# An antibody Fv against an Adlercreutzia response regulator

The starting design was an antibody Fv docked against a response regulator transcription factor from Adlercreutzia, possibly a single domain of it. Its light chain (LC) lay along a target helix, while its heavy chain (HC) reached the adjoining loop. All structures and binding changes here came from computational modelling, not measurement.

Target sequence: MAAVAVIAIVTLLVLNKREIDERWGLAFLGKRATEEDERSRLAHRCAEVATRGRLTPREGEVLELLAEGKSLSGVASELIIAEGTAKAHTRHIYEKLGINTRQELLDLLMAES

Starting design: VH: EVQLLESGGDLIQPGGSLRLSCAASGVTISSYEMSWVRQAPGKGLEWVSIIDEDGSIDYADSVKGRFTISRDNSKNTLYLQMHSLRAEDTAVYYCARILINRGMDVWGKGTTVTVSS VL: DIVMTQSPSFLSASVGDRVTITCRASQGVGKLFAWYQQKPGKAPKLLIQAATTLASGVPSRFSGSGSGTEFTLTISSLQPEDFATYYCQQHLADPFTFGQGTKVEIK

Structure prediction before any mutation:
Amino acid sequence: MAAVAVIAIVTLLVLNKREIDERWGLAFLGKRATEEDERSRLAHRCAEVATRGRLTPREGEVLELLAEGKSLSGVASELIIAEGTAKAHTRHIYEKLGINTRQELLDLLMAES
Amino acid sequence: EVQLLESGGDLIQPGGSLRLSCAASGVTISSYEMSWVRQAPGKGLEWVSIIDEDGSIDYADSVKGRFTISRDNSKNTLYLQMHSLRAEDTAVYYCARILINRGMDVWGKGTTVTVSS
Amino acid sequence: DIVMTQSPSFLSASVGDRVTITCRASQGVGKLFAWYQQKPGKAPKLLIQAATTLASGVPSRFSGSGSGTEFTLTISSLQPEDFATYYCQQHLADPFTFGQGTKVEIK
């Protein structure tokens, strides 16, 4: 819940940032870099978790979208798959990672390696 | 201790409506997948419906369009609203908590719905 | 839908016997599979979780094995209190589906 809200807010800020950057380029340079660093760090952490969990490539893609705060319908839309397929992938991810809840997934992704 | 208690089962005529409740204690139901499962007299278990942490909902084909699962987080209560009841809906209805890696680890005692002329 | 097929549907055995119940899934379900025990007039109780792990409070004479499509529940030395109906279940895909049940009676 909280992670989904945070990611949604960051996404909206990124969308508006492009118009502002053209007027105040240097002033927003550090903010853009910080958001790109956070996204890169999250992707790297998902790759570590996917490797440790022996996730398939498709499960790894689902994991990244879940980590970004996408709903199951959002995952399905992004990957152009049925919602039932996205649900099954999510349950397999949870199985392979030994977790039972979304909060446990977030805790796992936020733990340092 | 997690406990689930169903209520609202009754004798009703075909075509009628009924709402089942499942009051939960020792657990915040919005943190888990929750499900209704039914069992007709002398028959096996049949999954009916599920609501997940994010509020995503699914139904068995046999009840889709007639039954609605919902929850009231302020009352920590799961509901099953049933419409257009048929004789084949006669069953004991259980609510259950789901742990994704374990299955249905907590069940209520069940509430009986009888649909008869 | 993933069809779960249990065998046998009915079983009669003596106290002390080793009892085996099998369950086949029509598609692979990994270890998103459980066994439930149900005694007459009672709600089902989780018996085996994740195909192989005993649920809390379950006696060690129960064991589960398998993954994917074939699963087995074993009672190593049947006791009088094990009279019940046993159900397998997959919980990978909606709709979750149960086997038709195996009724175990003690001679």

Numbering is sequential along each chain. On the helix, target Arg91 was surrounded by HC Glu33, HC Ile100 and LC Leu32, Leu92, Asp94 and Phe96. In the loop, target Asn100 met HC Leu99, Ile100 and Asn101. Each mutant was built from, and compared with, the best design so far.

## The target helix and its neighboring loop

LC Leu92 to Tyr, in CDR-L3, made predicted binding much weaker. Like leucine, tyrosine rested against target Ala88 and His92 and kept a backbone hydrogen bond to Arg91. However, HC Asn101 lost its bonds to the backbone of target Tyr94 and Ile99, suggesting that the larger ring disturbed the fit farther along.

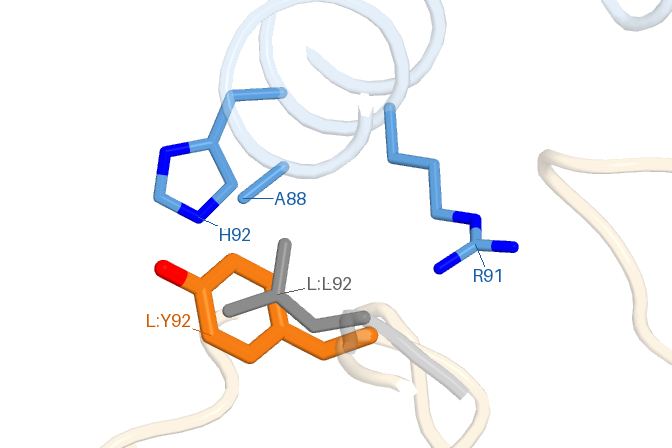
LC Leu92 to Tyr beside target Ala88, Arg91 and His92, with the old side chain gray, the new one orange and target residues blue. These views use one predicted model apiece and draw its polar contacts as dashes; the text follows the consensus of the predictions, so the two can differ.

LC Gly30 to Arg in CDR-L1, with LC Phe96 to Pro in CDR-L3, was predicted to be weaker than the best design so far. Where glycine had grazed target Glu95, arginine formed a salt bridge, but it also approached the like-charged Lys96. Proline gave up phenylalanine's contact with target Arg91. Either change could have been responsible.

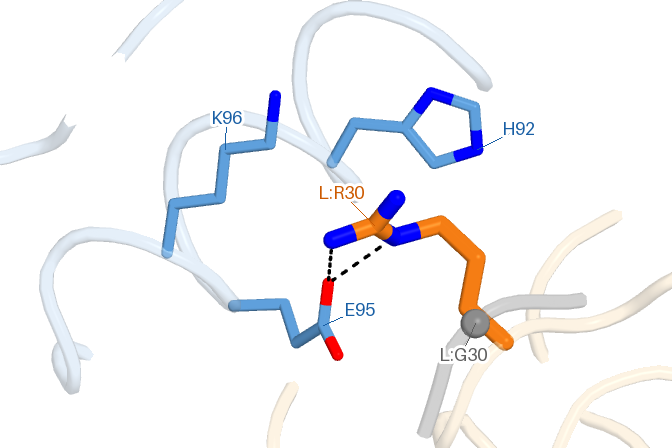
LC Gly30 to Arg with target His92, Glu95 and Lys96.

Introducing LC Leu32 to Ser, in CDR-L1, sharply lowered predicted binding. Leucine had lain against target Arg91 and Glu95, and the mutant could not be placed reliably. Serine was probably too small and polar to cover the carbon stems of those side chains.

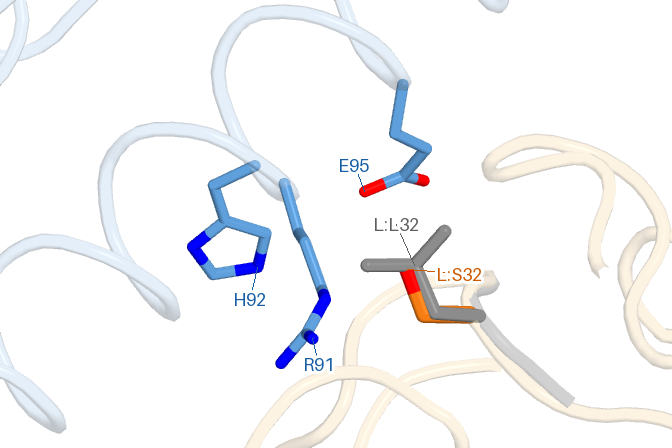
LC Leu32 to Ser with target Arg91, His92 and Glu95.

HC Ile100 to Val, in CDR-H3, made predicted binding stronger. Valine kept the same contacts with target Arg91, Tyr94 and Asn100, including a hydrogen bond from its backbone to Asn100. The contacts did not explain the gain, though a shorter branched side chain may have fitted more easily. Val100 was carried forward.

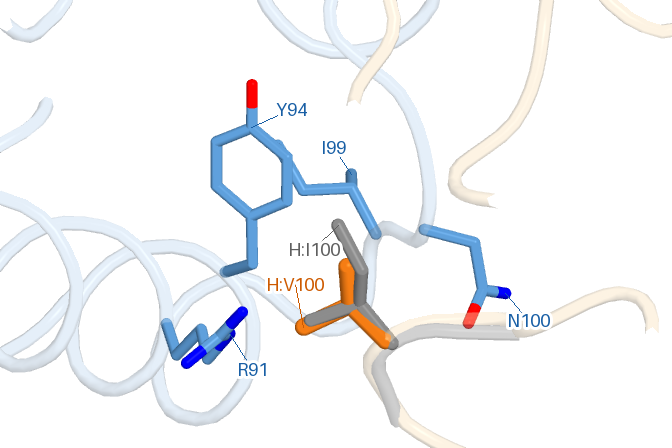
HC Ile100 to Val with target Arg91, Tyr94, Ile99 and Asn100.

Against the new best design, LC Phe96 to Arg was predicted to be far weaker. A ring that had rested on target Arg91 became a positive charge beside it. Repulsion and lost packing likely outweighed a new hydrogen bond between HC Ser56 and target Lys87.

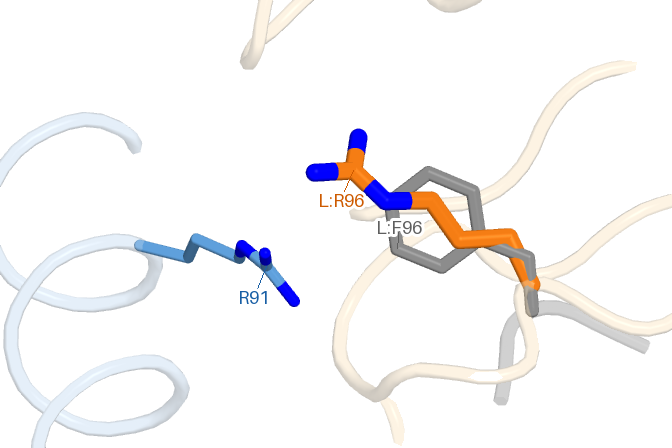
LC Phe96 to Arg with target Arg91.

Introducing LC Leu32 to Thr lowered predicted binding. Threonine lost target Arg91 and only brushed Glu95, and LC Lys31 lost its backbone bond to Glu95. As with serine, a short polar group seemed unable to fill leucine's place.

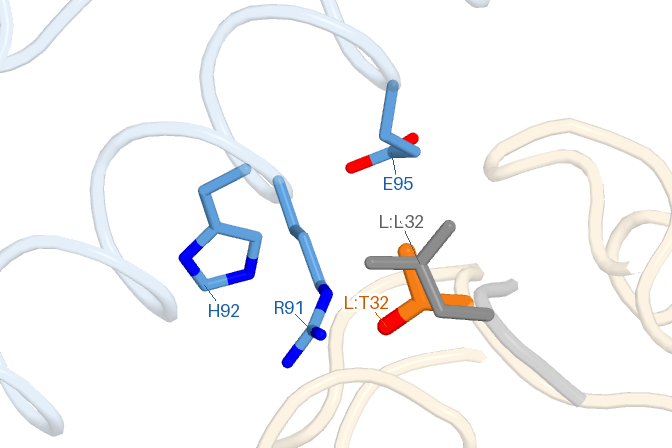
LC Leu32 to Thr with target Arg91, His92 and Glu95.

HC Asp58 to Leu in CDR-H2, with LC Lys31 to Gln in CDR-L1, made predicted binding weaker. Leucine lost aspartate's faint contact with target Lys87, although HC Glu33 and Asp52 gained salt bridges to that lysine. Glutamine kept the backbone bond to target Glu95. Each substitution removed a charge near an opposite one, a plausible cost that could not be assigned to either alone.

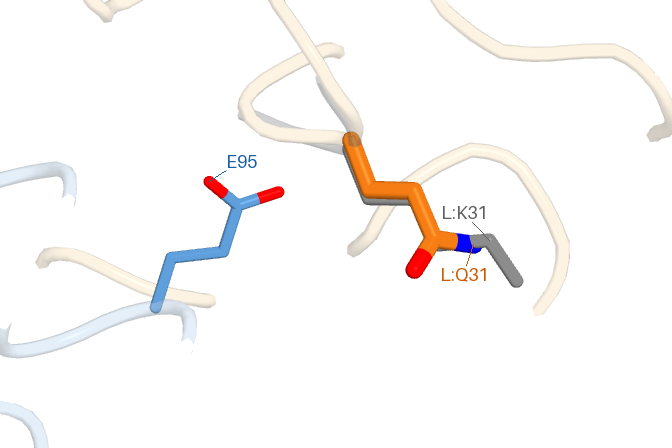
LC Lys31 to Gln with target Glu95.

Compared with the best design so far, HC Asn101 to Ser, in CDR-H3, was predicted to be stronger. Asparagine had bonded to the backbone of target Tyr94 and Ile99. Serine dropped the Tyr94 bond, kept Ile99, touched Glu95 and added a hydrogen bond to Asn100 alongside the existing backbone one. LC Leu32 also reached target His92, so the compact hydroxyl may have let the surfaces settle closer. Ser101 was kept.

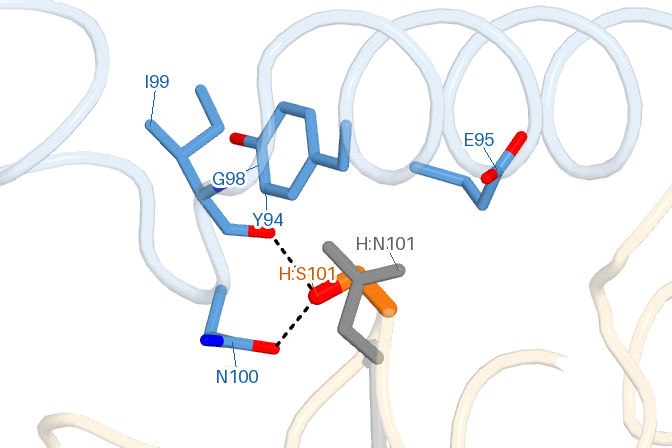
HC Asn101 to Ser with target Tyr94, Glu95, Gly98, Ile99 and Asn100.

## The light chain around target His92

Introducing LC Leu92 to Asp greatly lowered predicted binding. Aspartate gained a hydrogen bond to target His92 but no longer covered Ala88. That bond probably could not repay the cost of placing a charge where leucine had made nonpolar contact.

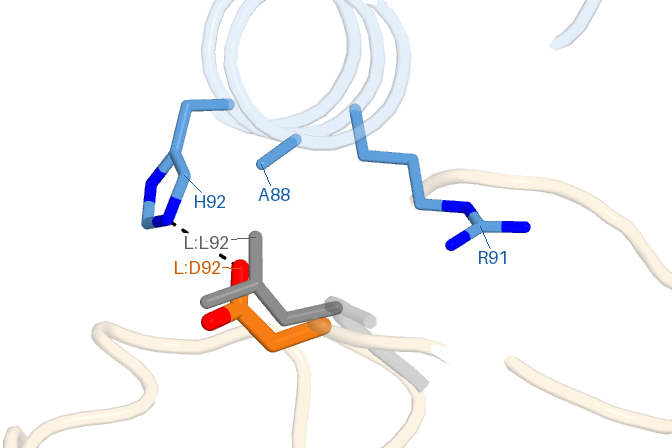
LC Leu92 to Asp with target Ala88, Arg91 and His92.

LC Leu92 to Arg made predicted binding weaker. Arginine retained leucine's contacts and hydrogen-bonded to target His92, while HC Glu53 lost some contact with target Arg102. Its long stem may have partly imitated leucine, but taken with tyrosine and aspartate, the result suggested a preference for a medium-sized, uncharged aliphatic group.

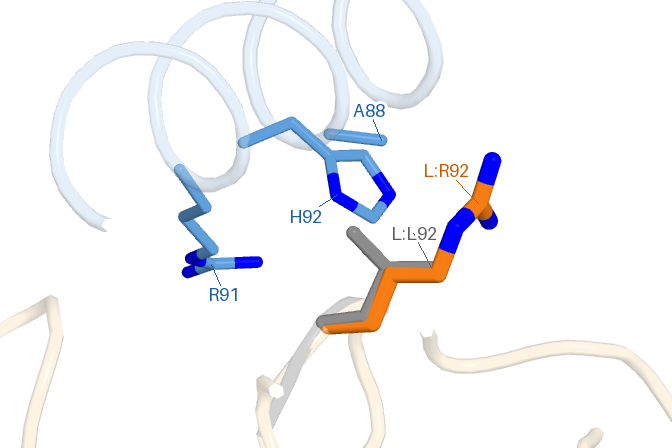
LC Leu92 to Arg with target Ala88, Arg91 and His92.

HC Glu33 to Gln in CDR-H1, with LC Gly30 to Tyr, was predicted to be stronger than the best design so far. Glutamine surrendered the salt bridge to target Arg91, while tyrosine lay against His92, which glycine had hardly reached. HC Val100 gained a backbone-to-backbone bond with target Asn100, and HC Arg102 also met Asn100, though LC Leu92 lost His92. Aromatic packing may have offset the lost bridge, but the substitutions were not tested separately. Both were carried forward.

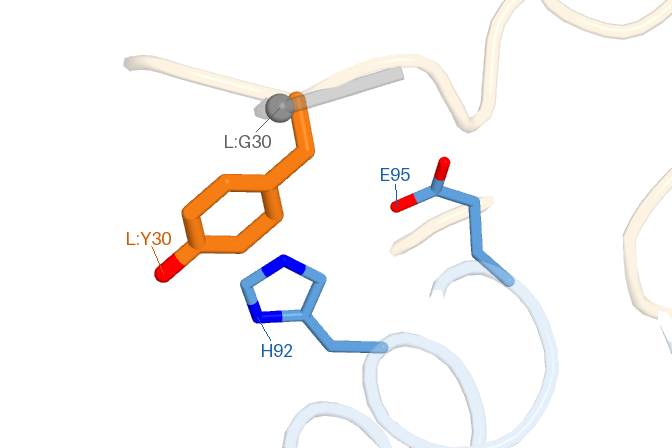
LC Gly30 to Tyr with target His92 and Glu95.

## Around the target's basic residues

Introducing HC Asp54 to Phe in CDR-H2, with HC Leu99 to Asn in CDR-H3, sharply lowered predicted binding. Phenylalanine replaced a salt bridge to target Arg102 with packing against Leu72 and Arg102. Asparagine still touched target Asn100, but with a more polar surface. The lost charge pair was a likely cause, though the second substitution may have contributed.

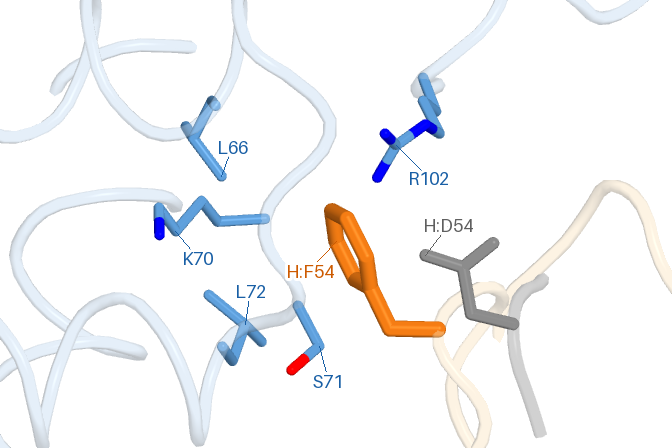
HC Asp54 to Phe with target Leu66, Lys70, Ser71, Leu72 and Arg102.

LC Asp94 to Trp, in CDR-L3, made predicted binding much weaker. Aspartate had formed salt bridges with target Lys87 and Arg91, whereas tryptophan merely leaned on Lys87. Extra bulk apparently could not replace a negative charge between these basic residues.

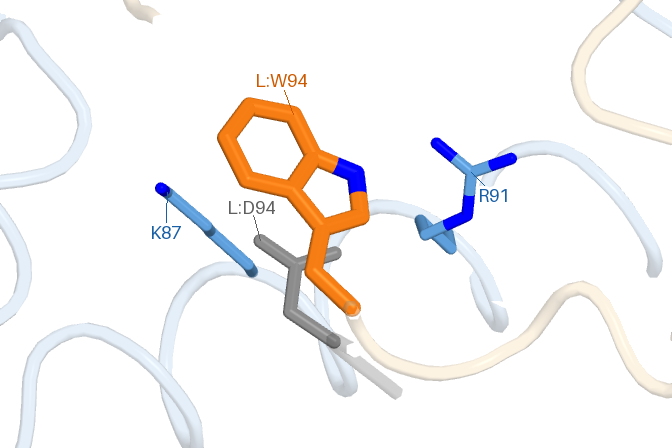
LC Asp94 to Trp with target Lys87 and Arg91.

Relative to the best design so far, HC Ser31 to Thr in CDR-H1, with HC Asp54 to Arg, was predicted to be far weaker. No dependable pose emerged. Serine had only skimmed target Thr101, so reversing the charge facing target Arg102 was the likelier explanation, though it was not isolated.

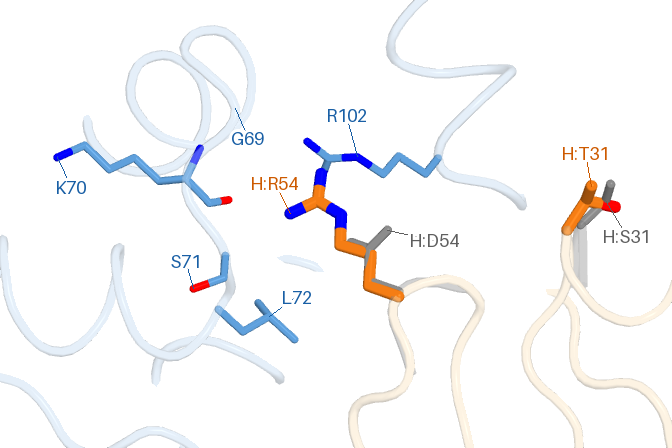
HC Asp54 to Arg and HC Ser31 to Thr, laid onto the earlier design's pose, with target Gly69, Lys70, Ser71, Leu72 and Arg102.

Introducing HC Ser56 to Leu, in CDR-H2, left predicted binding about the same. Serine had scarcely met target Lys87, while leucine contacted both Lys87 and Leu72. This added contact brought no evident benefit, and serine stayed.

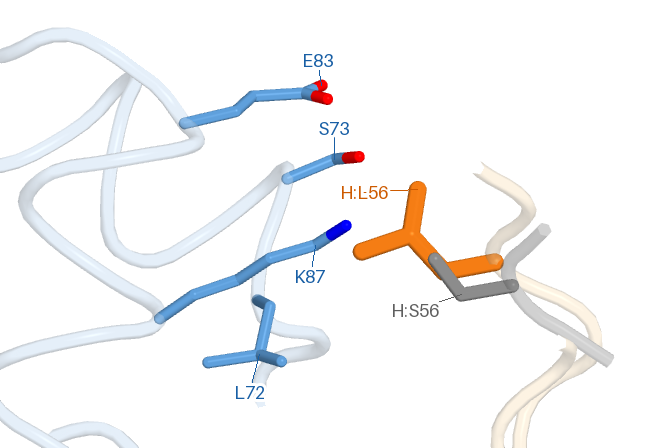
HC Ser56 to Leu with target Leu72, Ser73, Glu83 and Lys87.

## CDR-H3 and the light-chain aromatics

HC Arg102 to Pro in CDR-H3, with LC Phe96 to Leu, made predicted binding much weaker. Proline lost arginine's contact with target Asn100, and leucine hardly reached Arg91, which phenylalanine had covered. HC Val100 also lost its backbone-to-backbone bond with target Asn100. Proline may have distorted CDR-H3, but the missing ring could have mattered too.

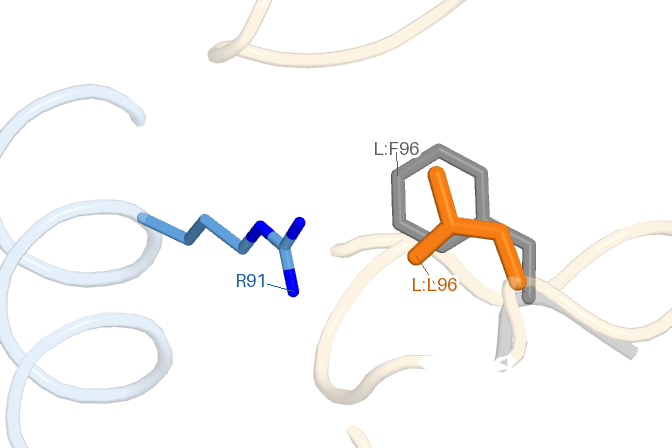
LC Phe96 to Leu with target Arg91.

LC Tyr30 to Met was predicted to be weaker than the best design so far. Methionine still touched target His92, and LC Leu92 regained contact with it. The contacts alone did not account for the loss, though a flat ring may suit histidine better than a flexible chain does.

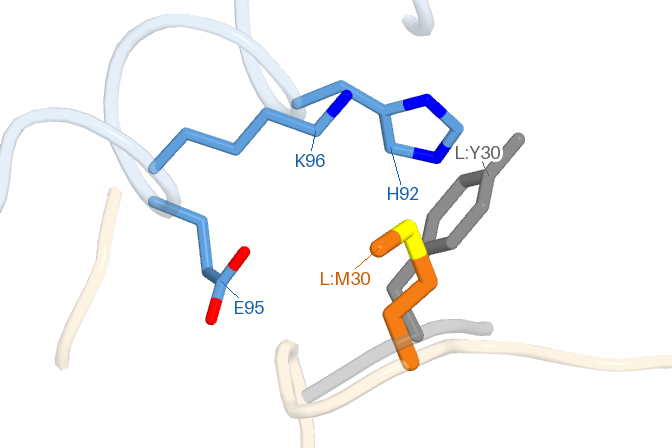
LC Tyr30 to Met with target His92, Glu95 and Lys96.

## The resulting interface

The best design overall combined HC Glu33 to Gln, HC Ile100 to Val, HC Asn101 to Ser and LC Gly30 to Tyr. It was predicted to bind far more strongly than the starting design, with a confidently modelled interface.

Final design: VH: EVQLLESGGDLIQPGGSLRLSCAASGVTISSYQMSWVRQAPGKGLEWVSIIDEDGSIDYADSVKGRFTISRDNSKNTLYLQMHSLRAEDTAVYYCARILVSRGMDVWGKGTTVTVSS VL: DIVMTQSPSFLSASVGDRVTITCRASQGVYKLFAWYQQKPGKAPKLLIQAATTLASGVPSRFSGSGSGTEFTLTISSLQPEDFATYYCQQHLADPFTFGQGTKVEIK

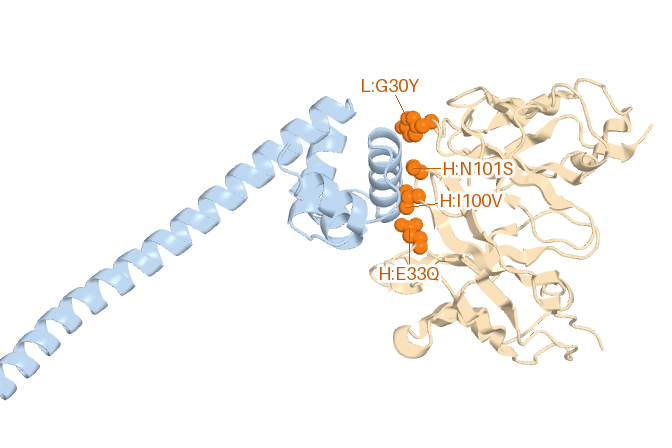
The whole final complex, with the target pale blue, the binder pale orange and side chains that differ from the start as orange spheres.

Along the target helix, the predictions favored nonpolar cover: LC Leu32 against Arg91 and Glu95, LC Phe96 against Arg91, LC Leu92 against Ala88, and a ring at LC 30 against His92. At the target loop around Asn100, they favored compact CDR-H3 residues, with valine at HC 100 and a hydrogen-bonding serine at HC 101.

They also favored acids facing the target's basic residues, especially LC Asp94 at Lys87 and Arg91, and probably HC Asp54 at Arg102. HC Asp58 paired with target Lys87 in the final model, while the acid at HC 33 was dispensable, at least alongside LC Tyr30.

The predictions argued against short polar residues at LC 32, charged or bulky aromatic ones at LC 92, a positive charge at LC 96 and, less certainly, proline at HC 102. Above all, they favored keeping nonpolar packing and a well-placed negative charge around target Arg91.